A nanobody against a Bacteroidota RNA-binding protein

The nanobody covers a mostly helical surface of its target, an RNA-binding protein from Bacteroidota. Leucines, a methionine and a valine form a hydrophobic patch, bordered by a short loop, a tyrosine, a lysine and several glutamates.

Target sequence: MNNLELKNLVNTFLKENKLEKGLLNIEVKKAWFELMNNGVANYTTDVSLRKKTLYIKLSSPALKEELSYGKEKLIKLINERLKENVVEKIILN

Starting nanobody: QLQLVESGGGLVQAGGSMRLSCAASRNILLFEMGWHRQAPGKQRELVAKIEFSKTDYADSVKGRFTISRDNTKNTVYLQMNSLKVEDTAVYYCAARGFSTDDLYWGQGTQVTVSS

Predicted structure:
Amino acid sequence: MNNLELKNLVNTFLKENKLEKGLLNIEVKKAWFELMNNGVANYTTDVSLRKKTLYIKLSSPALKEELSYGKEKLIKLINERLKENVVEKIILN
Amino acid sequence: QLQLVESGGGLVQAGGSMRLSCAASRNILLFEMGWHRQAPGKQRELVAKIEFSKTDYADSVKGRFTISRDNTKNTVYLQMNSLKVEDTAVYYCAARGFSTDDLYWGQGTQVTVSS
């Protein structure tokens, strides 16, 4: 195996790992919007996952404050829908 | 404070359908909403509940009853199909706070299923 073949193998591995992380992000985003009713969904402007921290942007300060009191419940509900412990922490921006 | 008022109850023949409504006095967006029922001489039992999009039903009503909500009207519904005489009870709307476990009840509405 020459140096070019090794670089291609490494780049393929890295691409596959980025794709797997991207698919998880899509699944988590889908899970959030499927879990939430239209009231919460309409105010959600962004959903992203970094490691095990779920970042939710909300356009309503009142909704953000109310949800902040039940972060553990939100974590439980979203992990139940995903059927695995994907989320450990929620940040509401 | 949250006040709940049920409506839609009455007399219905077995095999028939009925829809109950529960009007809330304020926004119910984050509340866990539910329907309970109590037949004469029996304990009050959970029939259905909804929290965000997650629904849960008592085994005895699965496939026949559907809970739903309209947050723009602050209203929760119970669609009851294929009604049986054993569904006869007073039906109560309930609401549980998102993080506080405060529990609120309506006054109840009578549902009577005749054979």

All structures and outcomes here are computed rather than measured. Residues are numbered sequentially along each chain, not by an antibody scheme. Each variant is built on and compared with the reference, meaning the best design so far, initially the starting nanobody. All replacements are in the binder.

1. Serine goes in place of Phe98, a CDR3 residue that lies against target Glu66, Leu67, Gly70, Lys73 and Leu74 and hydrogen-bonds to Lys73 through its backbone. As far as predicted binding goes, the replacement is severely detrimental. The model finds no reliable bound arrangement, probably because a small polar side chain cannot cover the surface that the ring occupies.

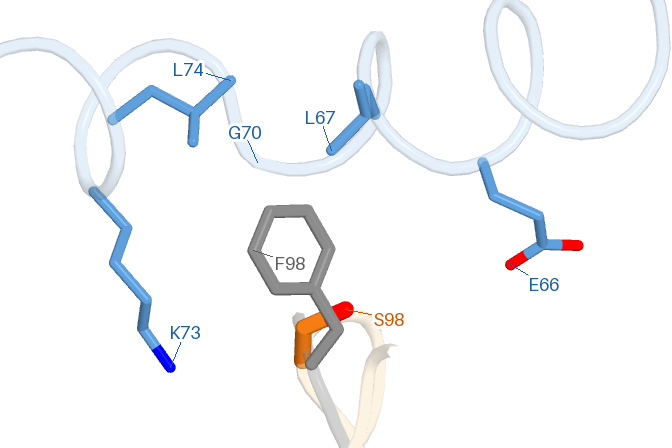
Serine (orange) in place of Phe98 (gray), overlaid on the reference pose, with target Glu66, Leu67, Gly70, Lys73 and Leu74 in blue. Here and below, any dashes link polar atoms that lie close in one sampled model; the text goes by what most predictions agree on, which may be fewer bonds.

2. This variant has tryptophan in place of Glu51 and tyrosine in place of both Phe52 and Phe98. In CDR2, Glu51 forms a salt bridge with target Lys73, and Phe52 sits among target Leu35, Met36, Val40, Leu74 and Leu77, while Phe98 has the CDR3 contacts just described. If these replacements are applied, binding is expected to fall steeply. The binder can no longer be placed with confidence. Burying hydroxyls among hydrophobic residues may be costly, but the bulky tryptophan could also be responsible.

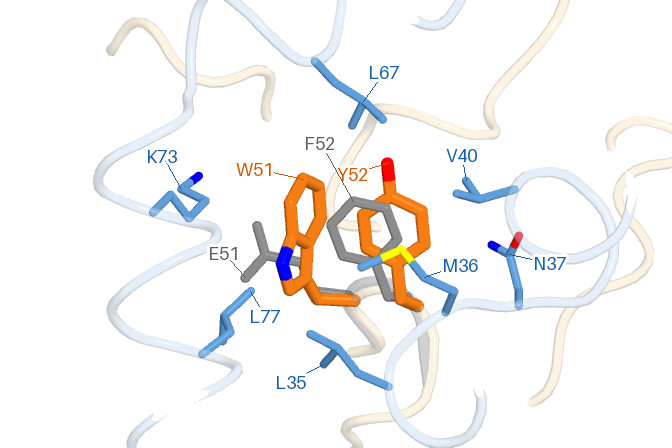
Tyrosine in place of Phe52 and tryptophan in place of Glu51, overlaid on the reference pose near target Leu35, Met36, Lys73 and Leu77.

3. Asparagine goes in place of Leu30, tyrosine in place of Phe52 and leucine in place of Ser99. Leu30, in CDR1, touches target Leu63, Glu66 and Leu67; Phe52 occupies the hydrophobic patch; and Ser99, in CDR3, rests on target Tyr69. Predicted affinity after these replacements is greatly reduced. No dependable complex emerges. Added polarity at two hydrophobic contacts is a plausible cause, though the effects cannot be separated.

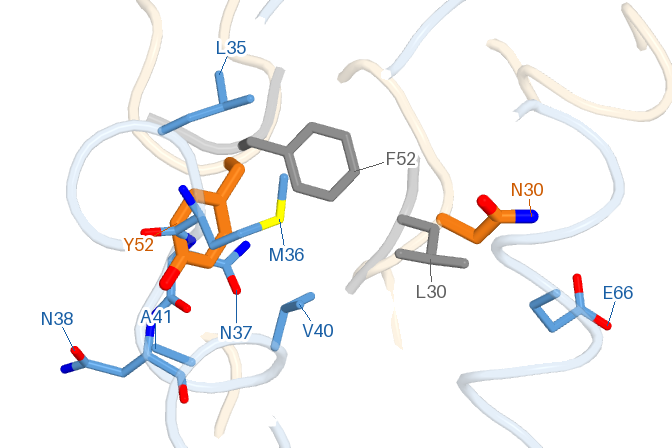
Tyrosine in place of Phe52 and asparagine in place of Leu30, overlaid on the reference pose near target Leu35, Met36, Val40 and Glu66.

4. Isoleucine goes in place of both Leu29 and Glu51, and glutamate in place of Arg96. Leu29, in CDR1, touches target Gly39 and Val40; Glu51 pairs with target Lys73; and Arg96, in CDR3, has no lasting target contact. The computed outcome for binding is an improvement, and this variant becomes the reference. Ile29 touches Gly39 and hydrogen-bonds through its backbone to target Asn37, Ile51 trades the salt bridge for contact with target Leu77, and Glu96 also lacks a steady partner. Wider coverage of the hydrophobic patch may help, but no single replacement can be credited.

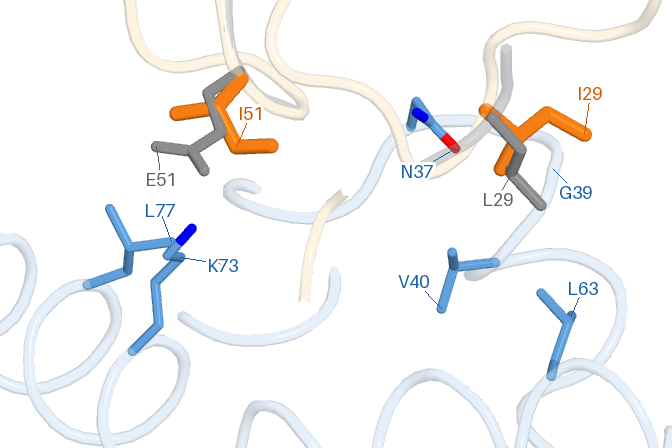
Isoleucine in place of Leu29 and Glu51, with target Asn37, Gly39, Val40, Lys73 and Leu77.

5. Alanine goes in place of Leu30, which leans on target Leu63, Glu66 and Leu67. Against the target, this makes for a worse predicted binder. Ala30 only grazes Glu66 and Leu67. Elsewhere, binder Phe52 gains contact with Leu67, and binder Ile29 loses its hydrogen bond to target Asn37. A methyl group seems too short to supply the leucine's packing.

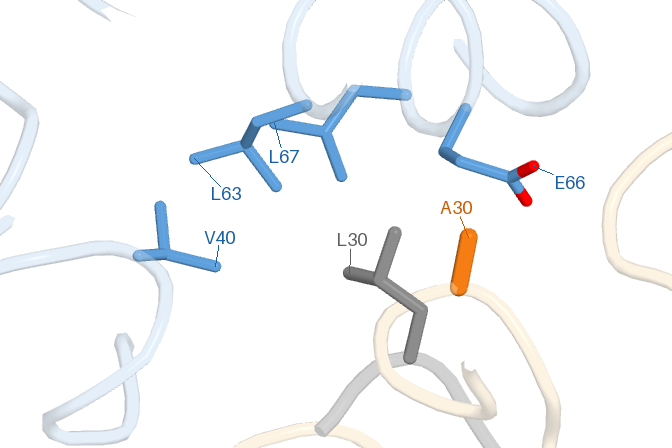
Alanine in place of Leu30, with target Val40, Leu63, Glu66 and Leu67.

6. Valine goes in place of Phe52, whose ring meets target Leu35, Met36, Val40, Leu74 and Leu77. For modelled binding, the replacement is highly detrimental. It yields no trustworthy docking geometry. Valine is hydrophobic too, so the likely problem is its lack of reach across the patch.

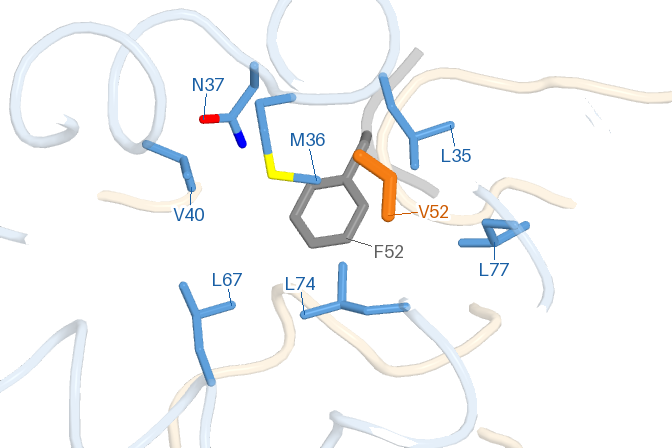
Valine in place of Phe52, with target Leu35, Met36, Val40, Leu74 and Leu77.

7. Histidine goes in place of Ser99, which touches target Tyr69. With this replacement, binding is predicted to go up, and the variant becomes the reference. His99 keeps the Tyr69 contact and adds a hydrogen bond to target Glu66, while binder Ile29 loses its bond to target Asn37. The imidazole probably suits this edge of the site because it offers both a ring for the tyrosine and a donor for the carboxylate.

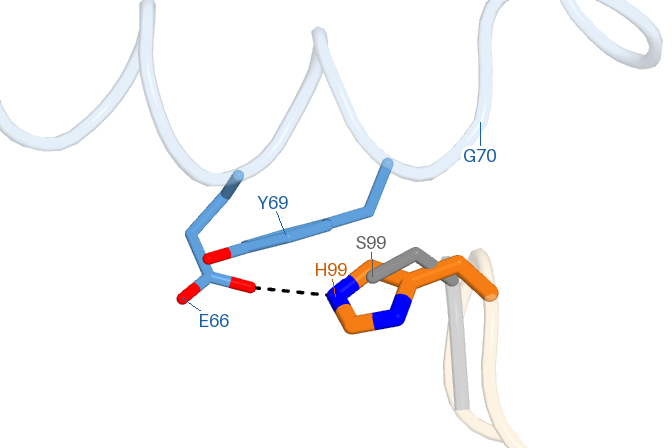
Histidine in place of Ser99, with target Glu66, Tyr69 and Gly70.

8. Isoleucine goes in place of His99, the partner of target Glu66 and Tyr69. Computed affinity afterward is sharply reduced. Ile99 still touches Tyr69 but cannot hydrogen-bond to Glu66 with its side chain. Among other shifts, binder Ile51 leaves target Leu77, binder Phe52 leaves target Leu35, and binder Ser53 exchanges a bond to the backbone of target Glu34 for one to Met36. Both the missing polar contact and the altered seating of CDR2 may contribute.

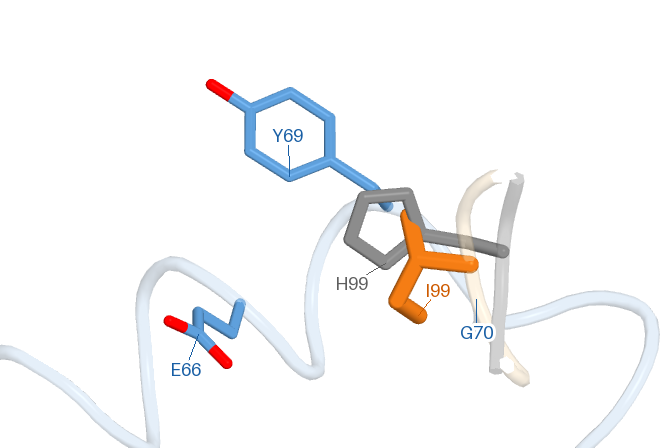
Isoleucine in place of His99, with target Glu66, Tyr69 and Gly70.

9. This variant has leucine in place of Ile29, methionine in place of Phe52 and valine in place of Phe98. In the current reference, Ile29 touches target Gly39; Phe52 fills the patch and bonds through its backbone to target Asn37; and Phe98 lies on target Leu67, Gly70, Lys73 and Leu74. The expected outcome for binding is a large decline. The model does not settle on a complex. Losing both aromatic rings is the likeliest cause, and the leucine's own effect cannot be read here.

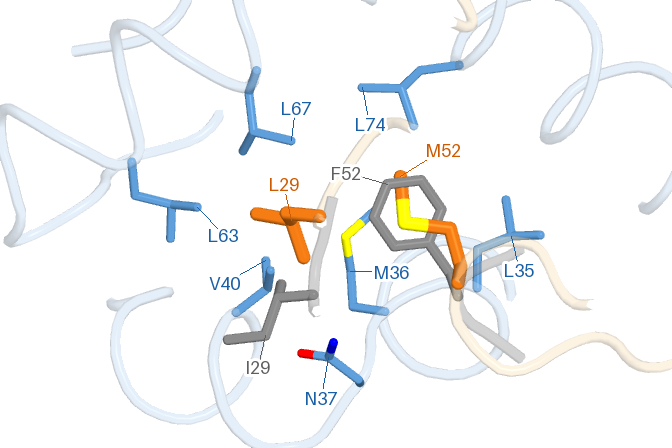
Methionine in place of Phe52 and leucine in place of Ile29, with target Leu35, Met36, Val40 and Leu63.

10. Histidine goes in place of Phe98, which covers target Leu67, Gly70, Lys73 and Leu74. In the prediction, this makes for a far worse binder. Its position on the target becomes uncertain. A ring alone appears insufficient, since the smaller, more polar imidazole is probably a poor match for the flanking leucines.

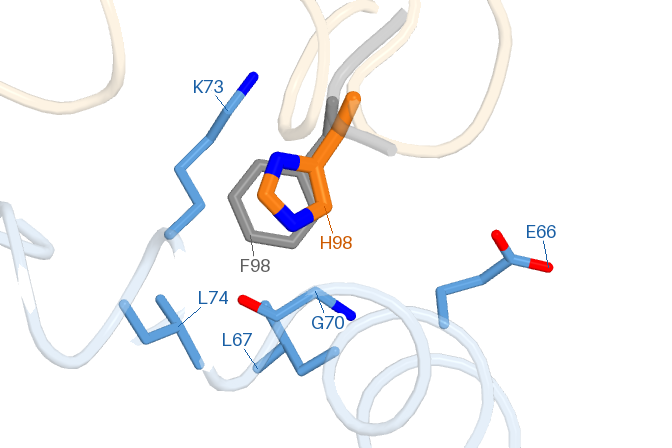
Histidine in place of Phe98, overlaid on the reference pose beside target Leu67, Gly70, Lys73 and Leu74.

11. Valine goes in place of Ile29, aspartate in place of Leu30 and isoleucine in place of Phe98. Ile29 meets target Gly39, Leu30 meets target Leu63, Glu66 and Leu67, and Phe98 covers the helix around target Gly70. As far as computed binding goes, the combination is strongly detrimental. There is no credible pose to inspect. Aspartate would bring a negative charge near Glu66, which may compound the loss of the ring.

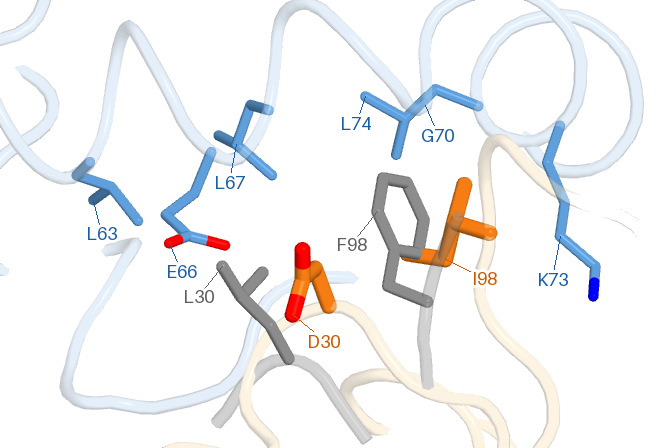
Isoleucine in place of Phe98 and aspartate in place of Leu30, with target Leu63, Glu66, Leu67 and Gly70.

12. Tryptophan goes in place of Phe52, which nestles among target Leu35, Met36, Val40, Leu74 and Leu77. If it is applied, predicted binding drops a long way. No well-defined complex results. The indole may be too large for the space, which, together with the valine variant, suggests a close fit around phenylalanine.

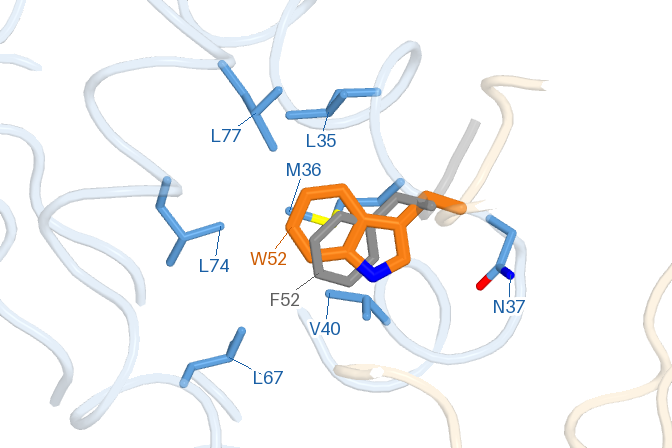
Tryptophan in place of Phe52, with target Leu35, Met36, Val40, Leu74 and Leu77.

13. Tryptophan goes in place of His99, which bonds to target Glu66 and rests on target Tyr69. Expected affinity after the replacement is much reduced. The binding mode is left unresolved. Tryptophan also has a ring and a donor, so its bulk or the placement of that donor is presumably the obstacle.

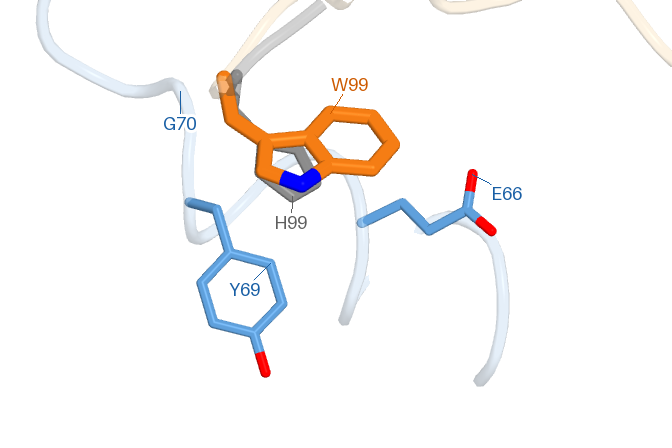
Tryptophan in place of His99, with target Glu66, Tyr69 and Gly70.

14. Tyrosine goes in place of both Ser53 and Phe98, and valine in place of Lys54. In CDR2, Ser53 hydrogen-bonds to the backbone of target Glu34 and Leu35, and Lys54 forms a salt bridge with target Glu80, while Phe98 spans target Leu67, Gly70, Lys73 and Leu74. The modelled outcome for binding is a steep decline. Tyr53 touches target Leu35, Met36 and Asn37 and keeps a backbone-to-backbone bond with Leu35, but the serine's side-chain bonds are gone. Val54 exchanges the salt bridge for contact with target Leu35 and Leu77. Tyr98 bonds to the backbone of Leu67 and Gly70 but leaves Leu74, and binder Ile51 and Phe52 lose Leu77 and Leu35, respectively. The new contacts apparently do not repay the losses, though no one replacement can be blamed.

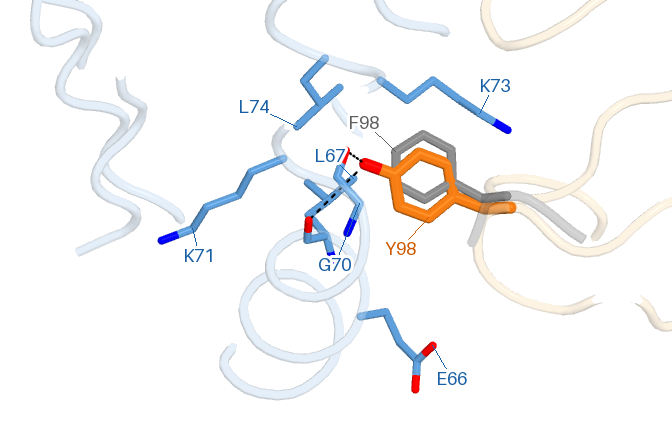
Tyrosine in place of Phe98, with target Leu67, Gly70, Lys73 and Leu74.

15. Asparagine goes in place of Phe98, the ring over target Gly70 between Leu67 and Leu74. Against the target, this is predicted to make for a much worse binder. The nanobody finds no convincing seat. As with serine and histidine, a smaller polar group seems unable to reproduce the ring's packing.

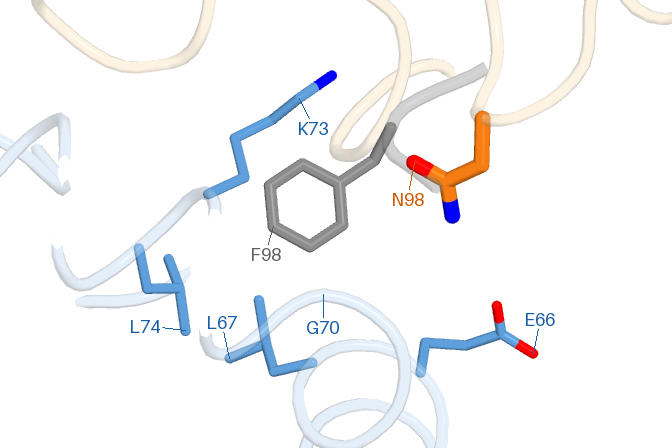
Asparagine in place of Phe98, overlaid on the reference pose beside target Leu67, Gly70, Lys73 and Leu74.

16. Isoleucine alone goes in place of Phe98, at its contact with target Leu67, Gly70, Lys73 and Leu74. For predicted binding, the replacement is very detrimental. Again the complex cannot be modelled reliably. Hydrophobicity therefore seems insufficient: a glycine leaves a flat opening on a helix, which a phenyl ring may cover better than a branched chain.

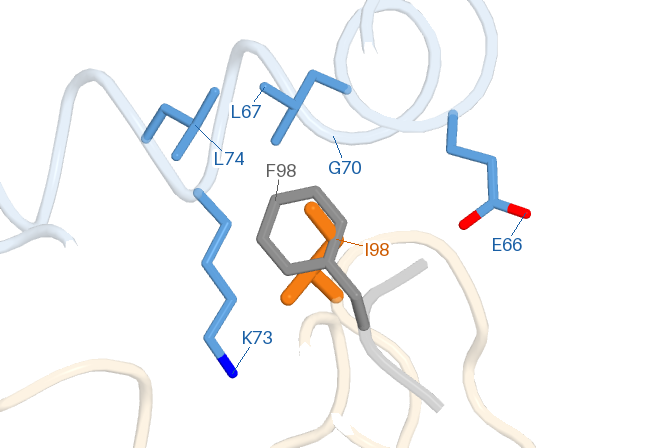
Isoleucine in place of Phe98, with target Leu67, Gly70, Lys73 and Leu74.

17. Leucine goes in place of Ile29, which touches target Gly39. With this replacement, binding is expected to go up, and the variant becomes the reference. Leu29 reaches target Val40 as well as Gly39, although binder Leu30 loses contact with target Leu67. Leucine branches farther from the backbone, which may explain the better fit. This suggests that the gain in variant 4 comes from Ile51, Glu96 or both.

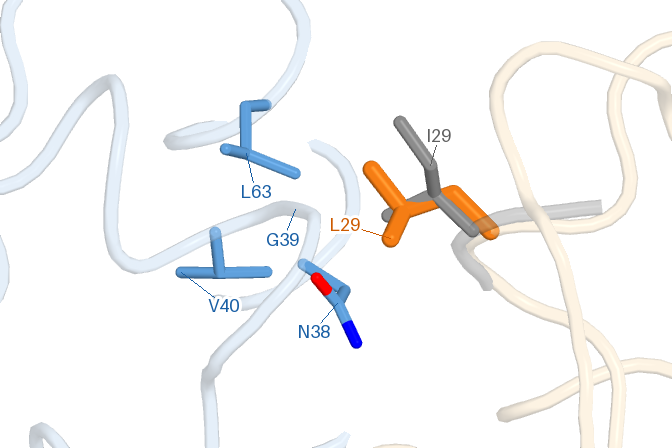
Leucine in place of Ile29, with target Asn38, Gly39, Val40 and Leu63.

Variant 17 is the best design overall. It carries isoleucine in place of Glu51, glutamate in place of Arg96 and histidine in place of Ser99. Its predicted binding is far better than that of the starting nanobody, and its interface is modelled with moderate confidence.

Final nanobody: QLQLVESGGGLVQAGGSMRLSCAASRNILLFEMGWHRQAPGKQRELVAKIIFSKTDYADSVKGRFTISRDNTKNTVYLQMNSLKVEDTAVYYCAAEGFHTDDLYWGQGTQVTVSS

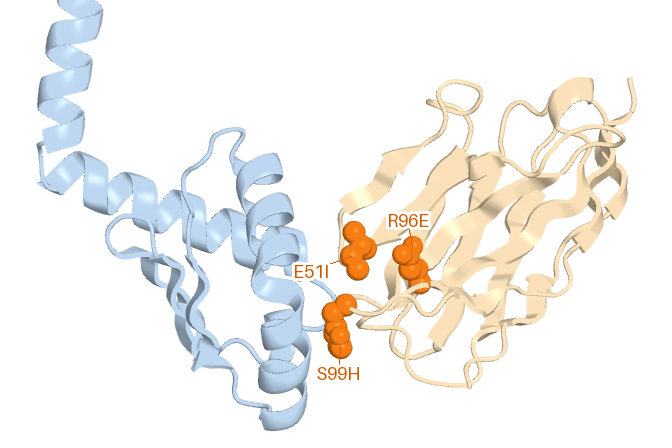
The final complex, with the target in pale blue, the binder in pale orange and side chains that differ from the start as orange spheres.

The predictions favor a binder anchored by two phenylalanines: Phe52 in the patch formed by target Leu35, Met36, Val40, Leu74 and Leu77, and Phe98 over target Gly70. Around them, they favor leucine at binder position 29 to reach target Val40, leucine over alanine at 30, and histidine at 99 to engage target Glu66 and Tyr69 together. The best design also has Ile51 against target Leu77, Ser53 bonded to the target backbone and Lys54 paired with target Glu80, although none of these, nor binder Glu96, is tested alone.

The predictions argue most strongly against disturbing the anchors. Binder position 52 tolerates neither the smaller valine nor the larger tryptophan, and position 98 tolerates neither smaller polar residues nor isoleucine. Tyrosine at either fares badly, though it is tried only in combinations. At position 99, they favor a compact ring that can donate a hydrogen bond and disfavor both isoleucine and tryptophan.